Biochemist: What sort of surface does the binder cover? The target is a MobC family plasmid mobilization relaxosome protein from Streptosporangiales, and the binder is a 70-residue minibinder.

Target sequence: MSMSDGGEDTGSSTGSRQVRQRRRQREAVPRPHVVKFVLTEEEHADLRTAAERLGLAHGAYAAEAVLAAARMVNPPMPDPLREALIELMHAAGQVRRIGVNLNQAVAALNATGADPGNLVPYAAACARAVQRLDGIAEGVRKVIR

Starting binder sequence: SSEAQSILLELNTAMVELIFILANPGGDMSEEIERVIESAEDLIERAEEAGEEPLKEIAERLLDLAKALQ

Predicted complex (target, then binder):
Amino acid sequence: MSMSDGGEDTGSSTGSRQVRQRRRQREAVPRPHVVKFVLTEEEHADLRTAAERLGLAHGAYAAEAVLAAARMVNPPMPDPLREALIELMHAAGQVRRIGVNLNQAVAALNATGADPGNLVPYAAACARAVQRLDGIAEGVRKVIR
Amino acid sequence: SSEAQSILLELNTAMVELIFILANPGGDMSEEIERVIESAEDLIERAEEAGEEPLKEIAERLLDLAKALQ
């Protein structure tokens, strides 16, 4: 007859620590092996964006995604609310840049009479920003409805 | 044209307000949403009168989005 395992819970709290993106869950087995790979600036931005959607540091996301592929299972999937938040932050940055550029272009055009054909890139940027806001709104509605 | 520039600036302003609305999903944003709807309806009419079809399409999408948030 196996009696109760008298679990002695001797947790010790350590001093203050720096808290950033969520790392991989702590395990009893050490992780001594390092894998390195090189990325272009755009590839690195894509990795960082995907990791942010999951609330993970980009190294933690990379490890989880590679292991999912090696194990032939589904990779980490975004939390819909977190995904909406990340996209909102990107949309806000994009809209801010459009606004700054438009104000500068309008001031220059009013001063010089320059060709208004330069407005096409700003219209395209607005269209992309609205499309991103549409996706964010749908995600928010699904979460809170 | 200067009207196209004005429309683009006001589209950007409406997008800023939509960002505030979306950042407050539990809040009562009814007045803000209504202001975006009214702005988008005005911009649709102005873009059509100015012959700015791409701007009209953007304003129509803003209108649809704001109405979906009501």
């Amino acid at each position: 007859m196996s009696m109760s395992d008298g679990g002695e819970d001797t947790g010790s709290s350590t001093g203050s620590r720096q808290v950033r993106q969520r790392r991989r869950q702590r395990e009893a087995v050490p992780r001594p092996h390092v894998v390195k790979f090189v990325l272009t600036e755009e590839e690195h931005a894509d990795l960082r964006t995907a990791a942010e959607r999951l609330g993970l540091a980009h190294g933690a996301y990379a490890a989880e995604a590679v292991l999912a592929a090696a194990r032939m299972v589904n990779p980490p999937m975004p939390d819909p609310l977190r995904e909406a938040l990340i996209e909102l932050m990107h949309a806000a940055g994009q809209v801010r840049r459009i606004g700054v550029n438009l104000n500068q272009a309008v001031a220059a055009l009013n001063a010089t009479g320059a060709d208004p054909g330069n407005l096409v890139p700003y219209a395209a940027a607005c269209a992309r920003a609205v499309q991103r806001l549409d996706g964010i709104a749908e995600g928010v509605r699904k979460v809170i409805r | 044209s200067s009207e196209a520039q004005s429309i683009l600036l006001e589209l950007n302003t409406a997008m800023v307000e939509l960002i505030f609305i979306l950042a407050n999903p539990g809040g009562d944003m009814s007045e803000e949403i209504e202001r975006v709807i009214e702005s988008a309806e005005d911009l649709i009419e102005r873009a059509e009168e100015a012959g700015e079809e791409p701007l009209k399409e953007i304003a129509e999408r803003l209108l649809d989005l704001a109405k979906a948030l009501q």

Structural biologist: It covers a largely nonpolar, helical surface, using its own helices 1 and 3. The site lies between target L88 and I144, so any residue we name above 70 is the target's. All structures and binding outcomes here are computed predictions, not laboratory measurements. Each mutant is built on and compared with the reference, the best design so far.

Biochemist: Binder L22, in helix 1, rests against target L88, I136 and A137. Does L22Q make the binder stick better?

Structural biologist: No, predicted binding is worse, and the mutant has no reliable placement. A polar amide is probably a poor substitute for leucine among those nonpolar neighbours.

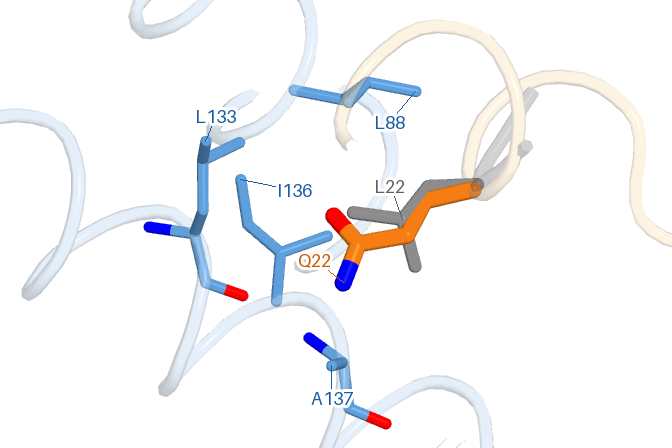
L22Q near target L88, I136 and A137, with the old side chain gray, the new one orange and target residues blue. These views use one predicted model apiece and draw its polar contacts as dashes; only those that persist from model to model count as bonds in the text.

Biochemist: M15, also in helix 1, reaches target V95, C126, V130 and L133. Does M15V impair binding?

Structural biologist: Yes, binding is predicted to suffer. The complex becomes uncertain, but a short, branched valine seems unlikely to span the distance that methionine covers.

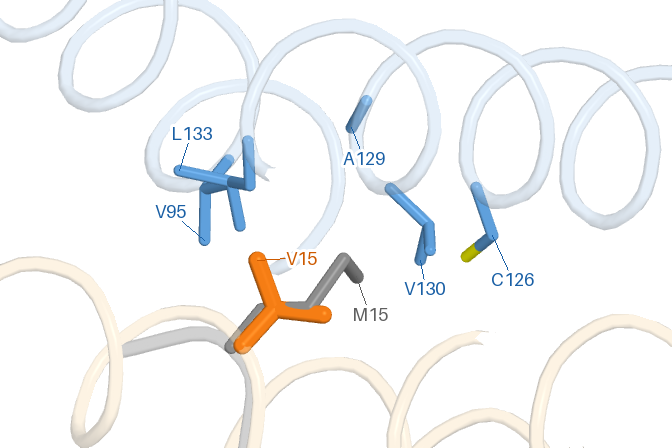
M15V among target V95, C126, V130 and L133.

Biochemist: L69 in helix 3 just grazes target A137. Is binding lower or higher after L69K?

Structural biologist: Lower in the prediction, with no dependable pose. So faint a contact hardly explains that; the leucine may help hold the binder's own helices together.

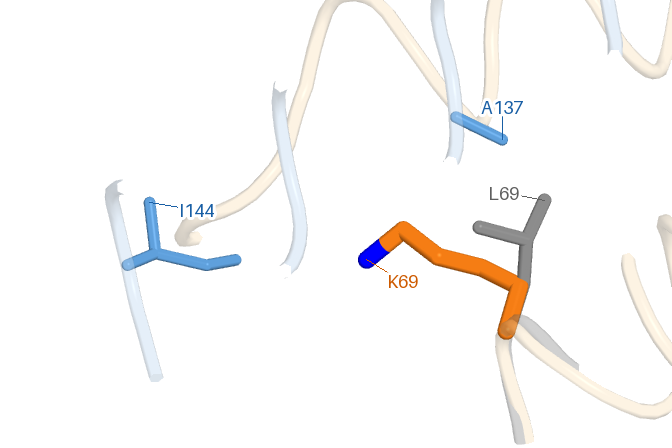
L69K beside target A137 and I144.

Biochemist: P54 in helix 3 has no consistent contact with the target. Would you class binding after P54E as increased, decreased or unchanged?

Structural biologist: Increased, by a large predicted margin, and this mutant becomes the reference. E54 only brushes target A123 and A124. Proline lacks the backbone amide hydrogen used in helical hydrogen bonds, so replacing it may steady helix 3.

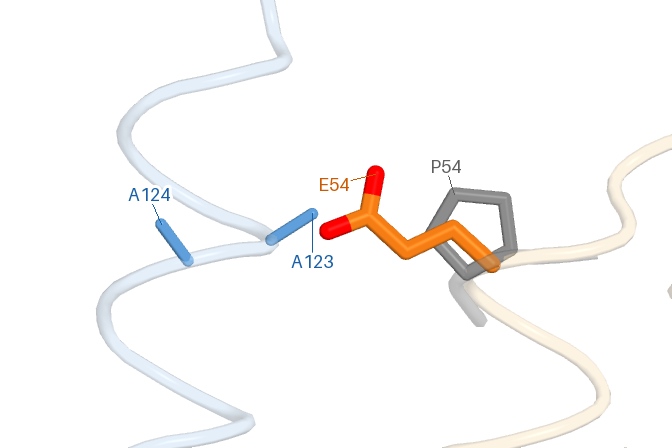
P54E next to target A123 and A124.

Biochemist: In this reference, L9 of helix 1 lightly touches target L102 and N103. Does L9M give a better hold?

Structural biologist: No, predicted binding stays roughly where it is, so L9 remains. M9 settles against L102, while binder Q5 loses contact with target P116. The two changes may offset each other.

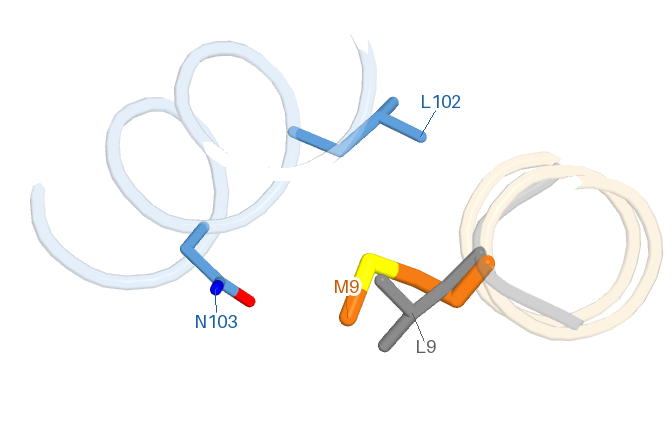
L9M beside target L102 and N103.

Biochemist: In helix 1, N12 hydrogen-bonds to the backbone of target V95, while A4 and V16 skim L119 and V95 respectively. I37 in helix 2 makes no lasting contact. Do A4M, N12E, V16A and I37Q together impair binding?

Structural biologist: Yes, predicted binding is severely impaired, and the binder sits differently. M4 meets target Y122, E12 lies against A129 and forms a salt bridge with R132, A16 grazes L133 and I136, and Q37 stays off the interface. Glutamate cannot donate a hydrogen bond as asparagine can, which may matter, but no single mutation can be blamed.

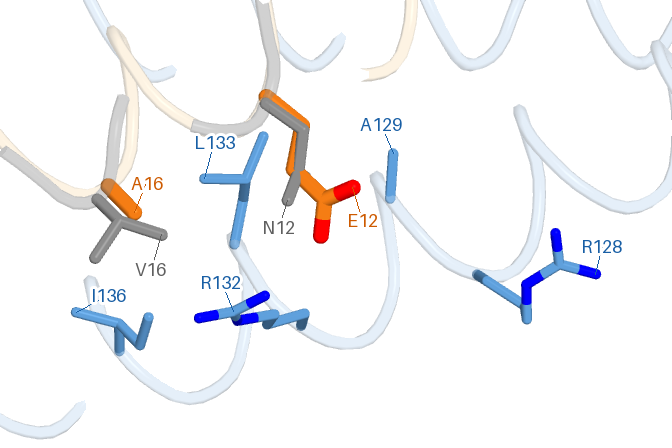
N12E and V16A with target A129, R132, L133 and I136.

Biochemist: In helix 1, M15 contacts target V95, C126, A129, V130 and L133, and L18 also meets L133. In helix 3, L65 rests on L133 and D134, and L69 brushes A137. Is binding lower or higher after M15H, L18H, L65E and L69M?

Structural biologist: Far lower, as modelled, with no trustworthy arrangement. Three nonpolar side chains around L133 turn polar, and E65 could repel D134, though their separate effects are unknown.

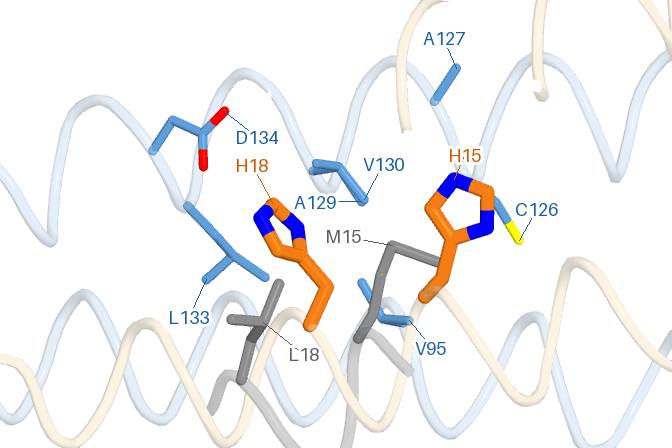
M15H and L18H near target V95, C126, V130 and L133.

Biochemist: P25, in a binder loop, skims target V140 and I144. In helix 3, E54 brushes A123 and A124, L55 grazes A123, and L65 contacts L133 and D134. How would you classify binding with P25I, E54G, L55K and L65Y?

Structural biologist: Greatly decreased in the prediction, which leaves the pose unresolved. Glycine might loosen helix 3 and tyrosine might crowd the interface, but the other two mutations could also contribute.

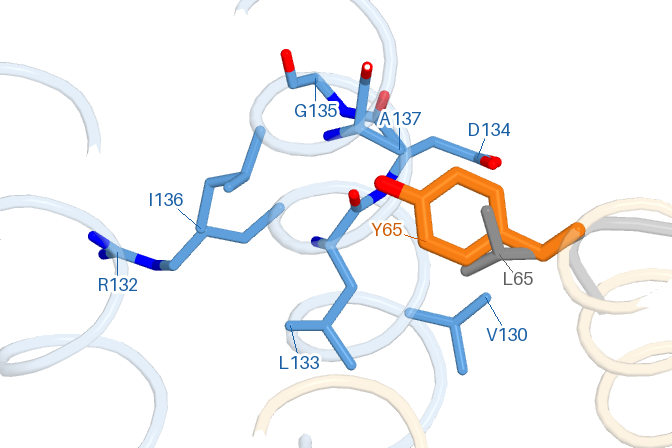
L65Y near target V130, L133, D134 and A137.

Biochemist: Take that loop proline alone, with its light touch on target V140 and I144. Does P25L make the binder stick better?

Structural biologist: No, predicted binding is much worse. L25 does press against V140, but binder L18 loses its packing against target L133. Proline's rigidity may shape the loop in a way that supports the neighbouring helix.

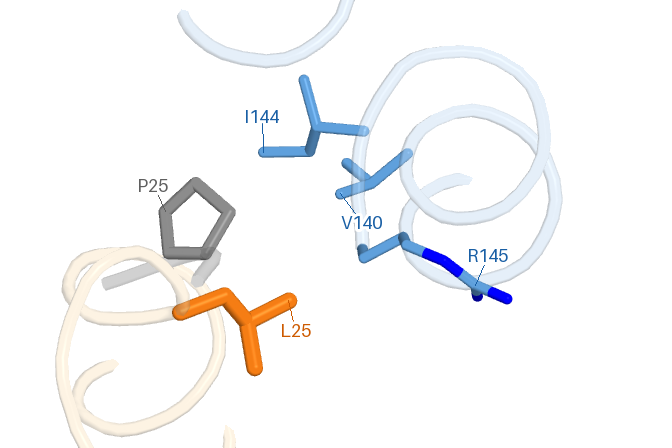
P25L beside target V140 and I144.

Biochemist: I19 in helix 1 lies against target L88, A92, V95 and L133. More lightly, L9 touches L102 and N103, V16 touches V95, and L69 touches A137. Do L9F, V16K, I19E and L69E impair binding?

Structural biologist: Yes, heavily, according to the prediction, and the binder shifts position. F9 meets target P121 and A125, K16 meets R132, and E69 has no stable partner. E19 contacts I136 and R132, forming a salt bridge with the latter. The new charges plausibly suit the original nonpolar site poorly, though none is tested alone.

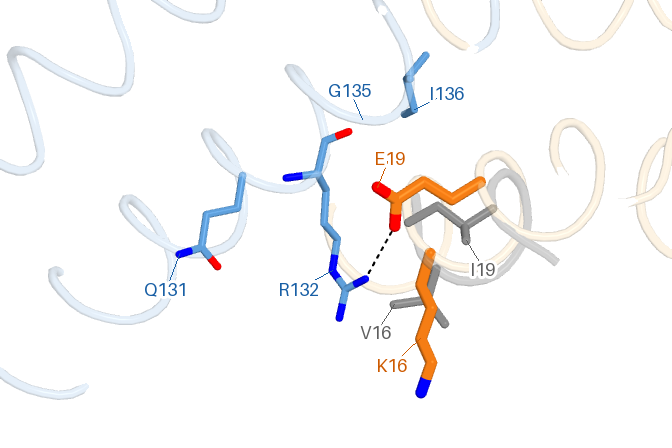
I19E and V16K with target R132 and I136.

Biochemist: L18 in helix 1 leans on target L133. Is binding lower or higher after L18F?

Structural biologist: Predicted binding is much lower, and the binder cannot be placed with confidence. Phenylalanine is still nonpolar, so the trouble may be the size and shape of its ring.

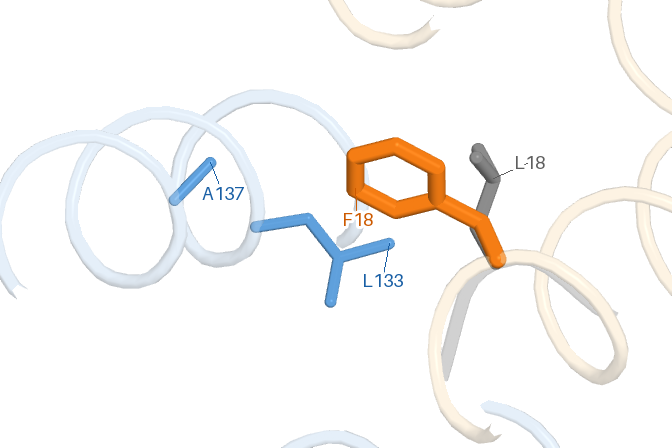
L18F near target L133 and A137.

Biochemist: I58 in helix 3 sits against target A123, C126 and A127. Does I58L leave binding increased, decreased or unchanged?

Structural biologist: Sharply decreased in the prediction, without a clear pose. These side chains are isomers, which suggests that the fit depends on isoleucine branching close to the backbone.

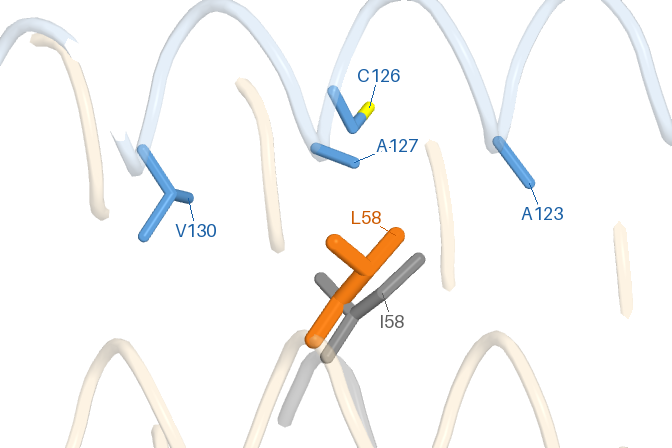
I58L among target A123, C126, A127 and V130.

Biochemist: Back to L18 and its contact with target L133. Does L18H by itself improve the hold?

Structural biologist: No, computed binding is far worse, and the placement is uncertain. Histidine adds polarity, but since phenylalanine also fares badly, this position probably prefers an aliphatic side chain to a flat ring.

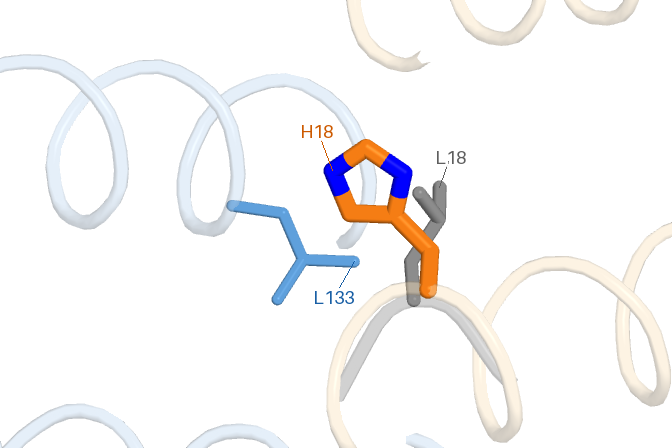
L18H beside target L133.

Biochemist: L11 in helix 1 has no regular contact with the target. Does L11I impair binding?

Structural biologist: No, it improves predicted binding and joins the reference. I11 reaches target C126, and binder L9 gains V106, although L18 loosens from L133 and I58 from C126. Moving the branch point may let helix 1 seat more favorably.

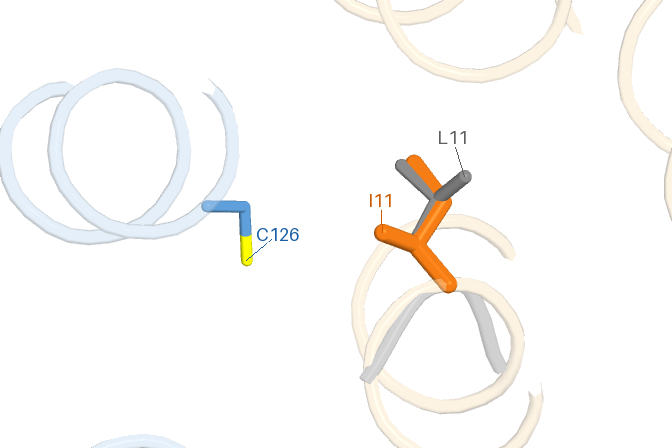
L11I next to target C126.

Biochemist: L8 in helix 1 nestles among target L102, L119, Y122 and A123. Is binding lower or higher after L8V?

Structural biologist: Far lower, by prediction, and no convincing complex emerges. Valine is one carbon shorter and probably leaves that nonpolar hollow underfilled.

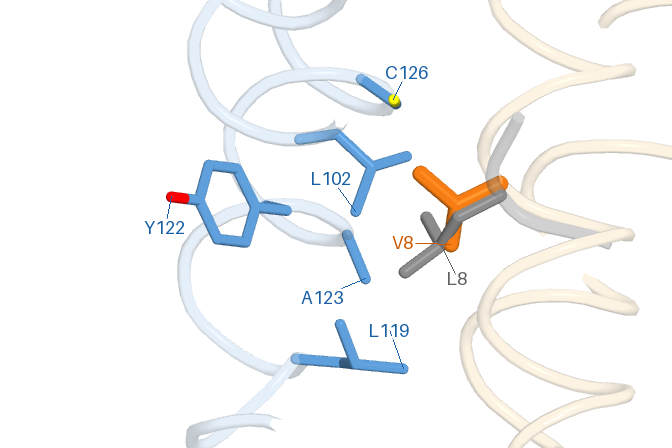
L8V among target L102, L119, Y122 and A123.

Biochemist: L22 now rests on target L88 and A137. How would you classify the effect of L22W?

Structural biologist: A large decrease in predicted binding, with the pose in doubt. Tryptophan may be too bulky. Taken with L22Q, this suggests a need for both moderate size and nonpolar character.

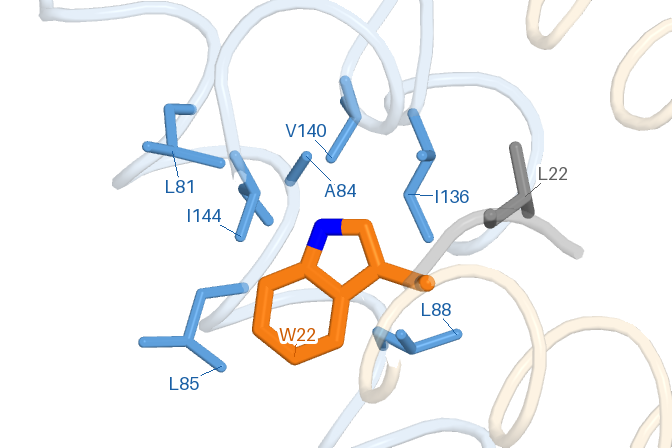
L22W near target L85, L88, I136 and V140.

Biochemist: M15 still spans target V95, C126, A129, V130 and L133, and L62 in helix 3 contacts V130. L18 and L69 just reach L133 and A137 respectively. Do M15L, L18R, L62F and L69H make the binder stick better?

Structural biologist: No, they make modelled binding much worse and leave no reliable contacts to inspect. Arginine near L133 or extra bulk against V130 could be responsible, but the four effects cannot be separated.

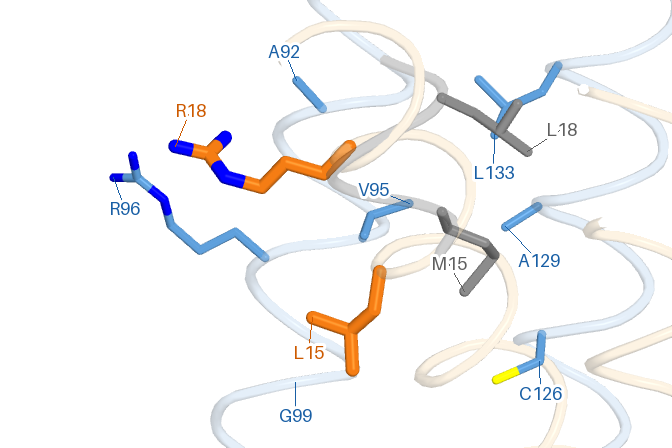
M15L and L18R with target V95, C126, A129 and L133.

Biochemist: In helix 1, Q5 contacts target V106 and L119, T13 has no consistent partner, and I19 meets L88, A92, V95 and L133. R61 in helix 3 lies on V130. Do Q5M, T13E, I19V and R61G impair binding?

Structural biologist: No, predicted binding improves, and all four enter the reference. M5 lies against target V106 and P116, E13 stays clear, V19 keeps L88 and A92, and G61 only skims V130. Binder I58 also regains C126. Methionine may suit its nonpolar neighbours better than glutamine does, but the gain belongs to the set.

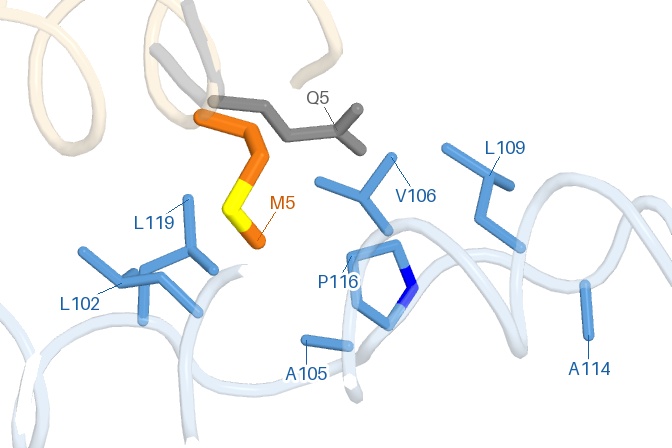
Q5M near target V106, P116 and L119.

Biochemist: E54 now rests on target A123, while V16, G61 and helix 3's A68 graze V95, V130 and R141 respectively. Is binding lower or higher after V16S, E54F, G61R and A68S?

Structural biologist: Neither; it is predicted to be essentially the same, so the reference stands. S16 still brushes V95, F54 covers A123, A124 and A127, R61 meets Q131, and S68 hydrogen-bonds to R141. Binder I58 loses C126, so gains and losses may cancel. Tolerance of phenylalanine here fits the idea that P54E helps mainly by removing proline.

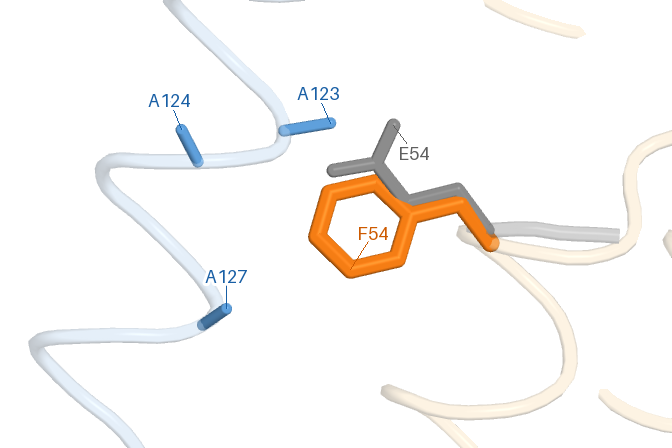
E54F beside target A123, A124 and A127.

Biochemist: Which design comes out best overall?

Structural biologist: The one carrying Q5M, L11I, T13E, I19V, P54E and R61G. It is predicted to bind far better than the start, with a confidently modelled interface.

Its sequence is: SSEAMSILLEINEAMVELVFILANPGGDMSEEIERVIESAEDLIERAEEAGEEELKEIAEGLLDLAKALQ

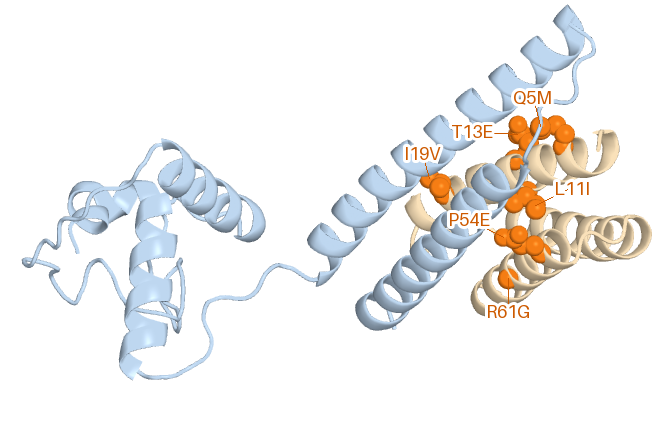
The whole final complex, with the target pale blue, the binder pale orange and side chains that differ from the start as orange spheres.

Biochemist: So what does this target want from a binder?

Structural biologist: The predictions favor closely fitted nonpolar side chains on two helices. On binder helix 1, that means leucine at 8 for the hollow around target L102 and Y122, isoleucine at 11 against C126, a long methionine at 15 between V95 and L133, and leucines at 18 and 22. M5, L9 and V19 extend that face, and N12 hydrogen-bonds to the backbone of target V95. On helix 3, they favor isoleucine at 58 and a replacement for proline at 54, with L62 and L65 covering target V130 and L133. The binder's loop P25 and its L69 look worth keeping despite their modest contacts.

They argue against shortening the side chains at 8 or 15, putting rings at 18 or 22, and bringing polar or charged groups into the nonpolar centre. An added contact or salt bridge is not enough to improve predicted binding if the existing fit is disturbed.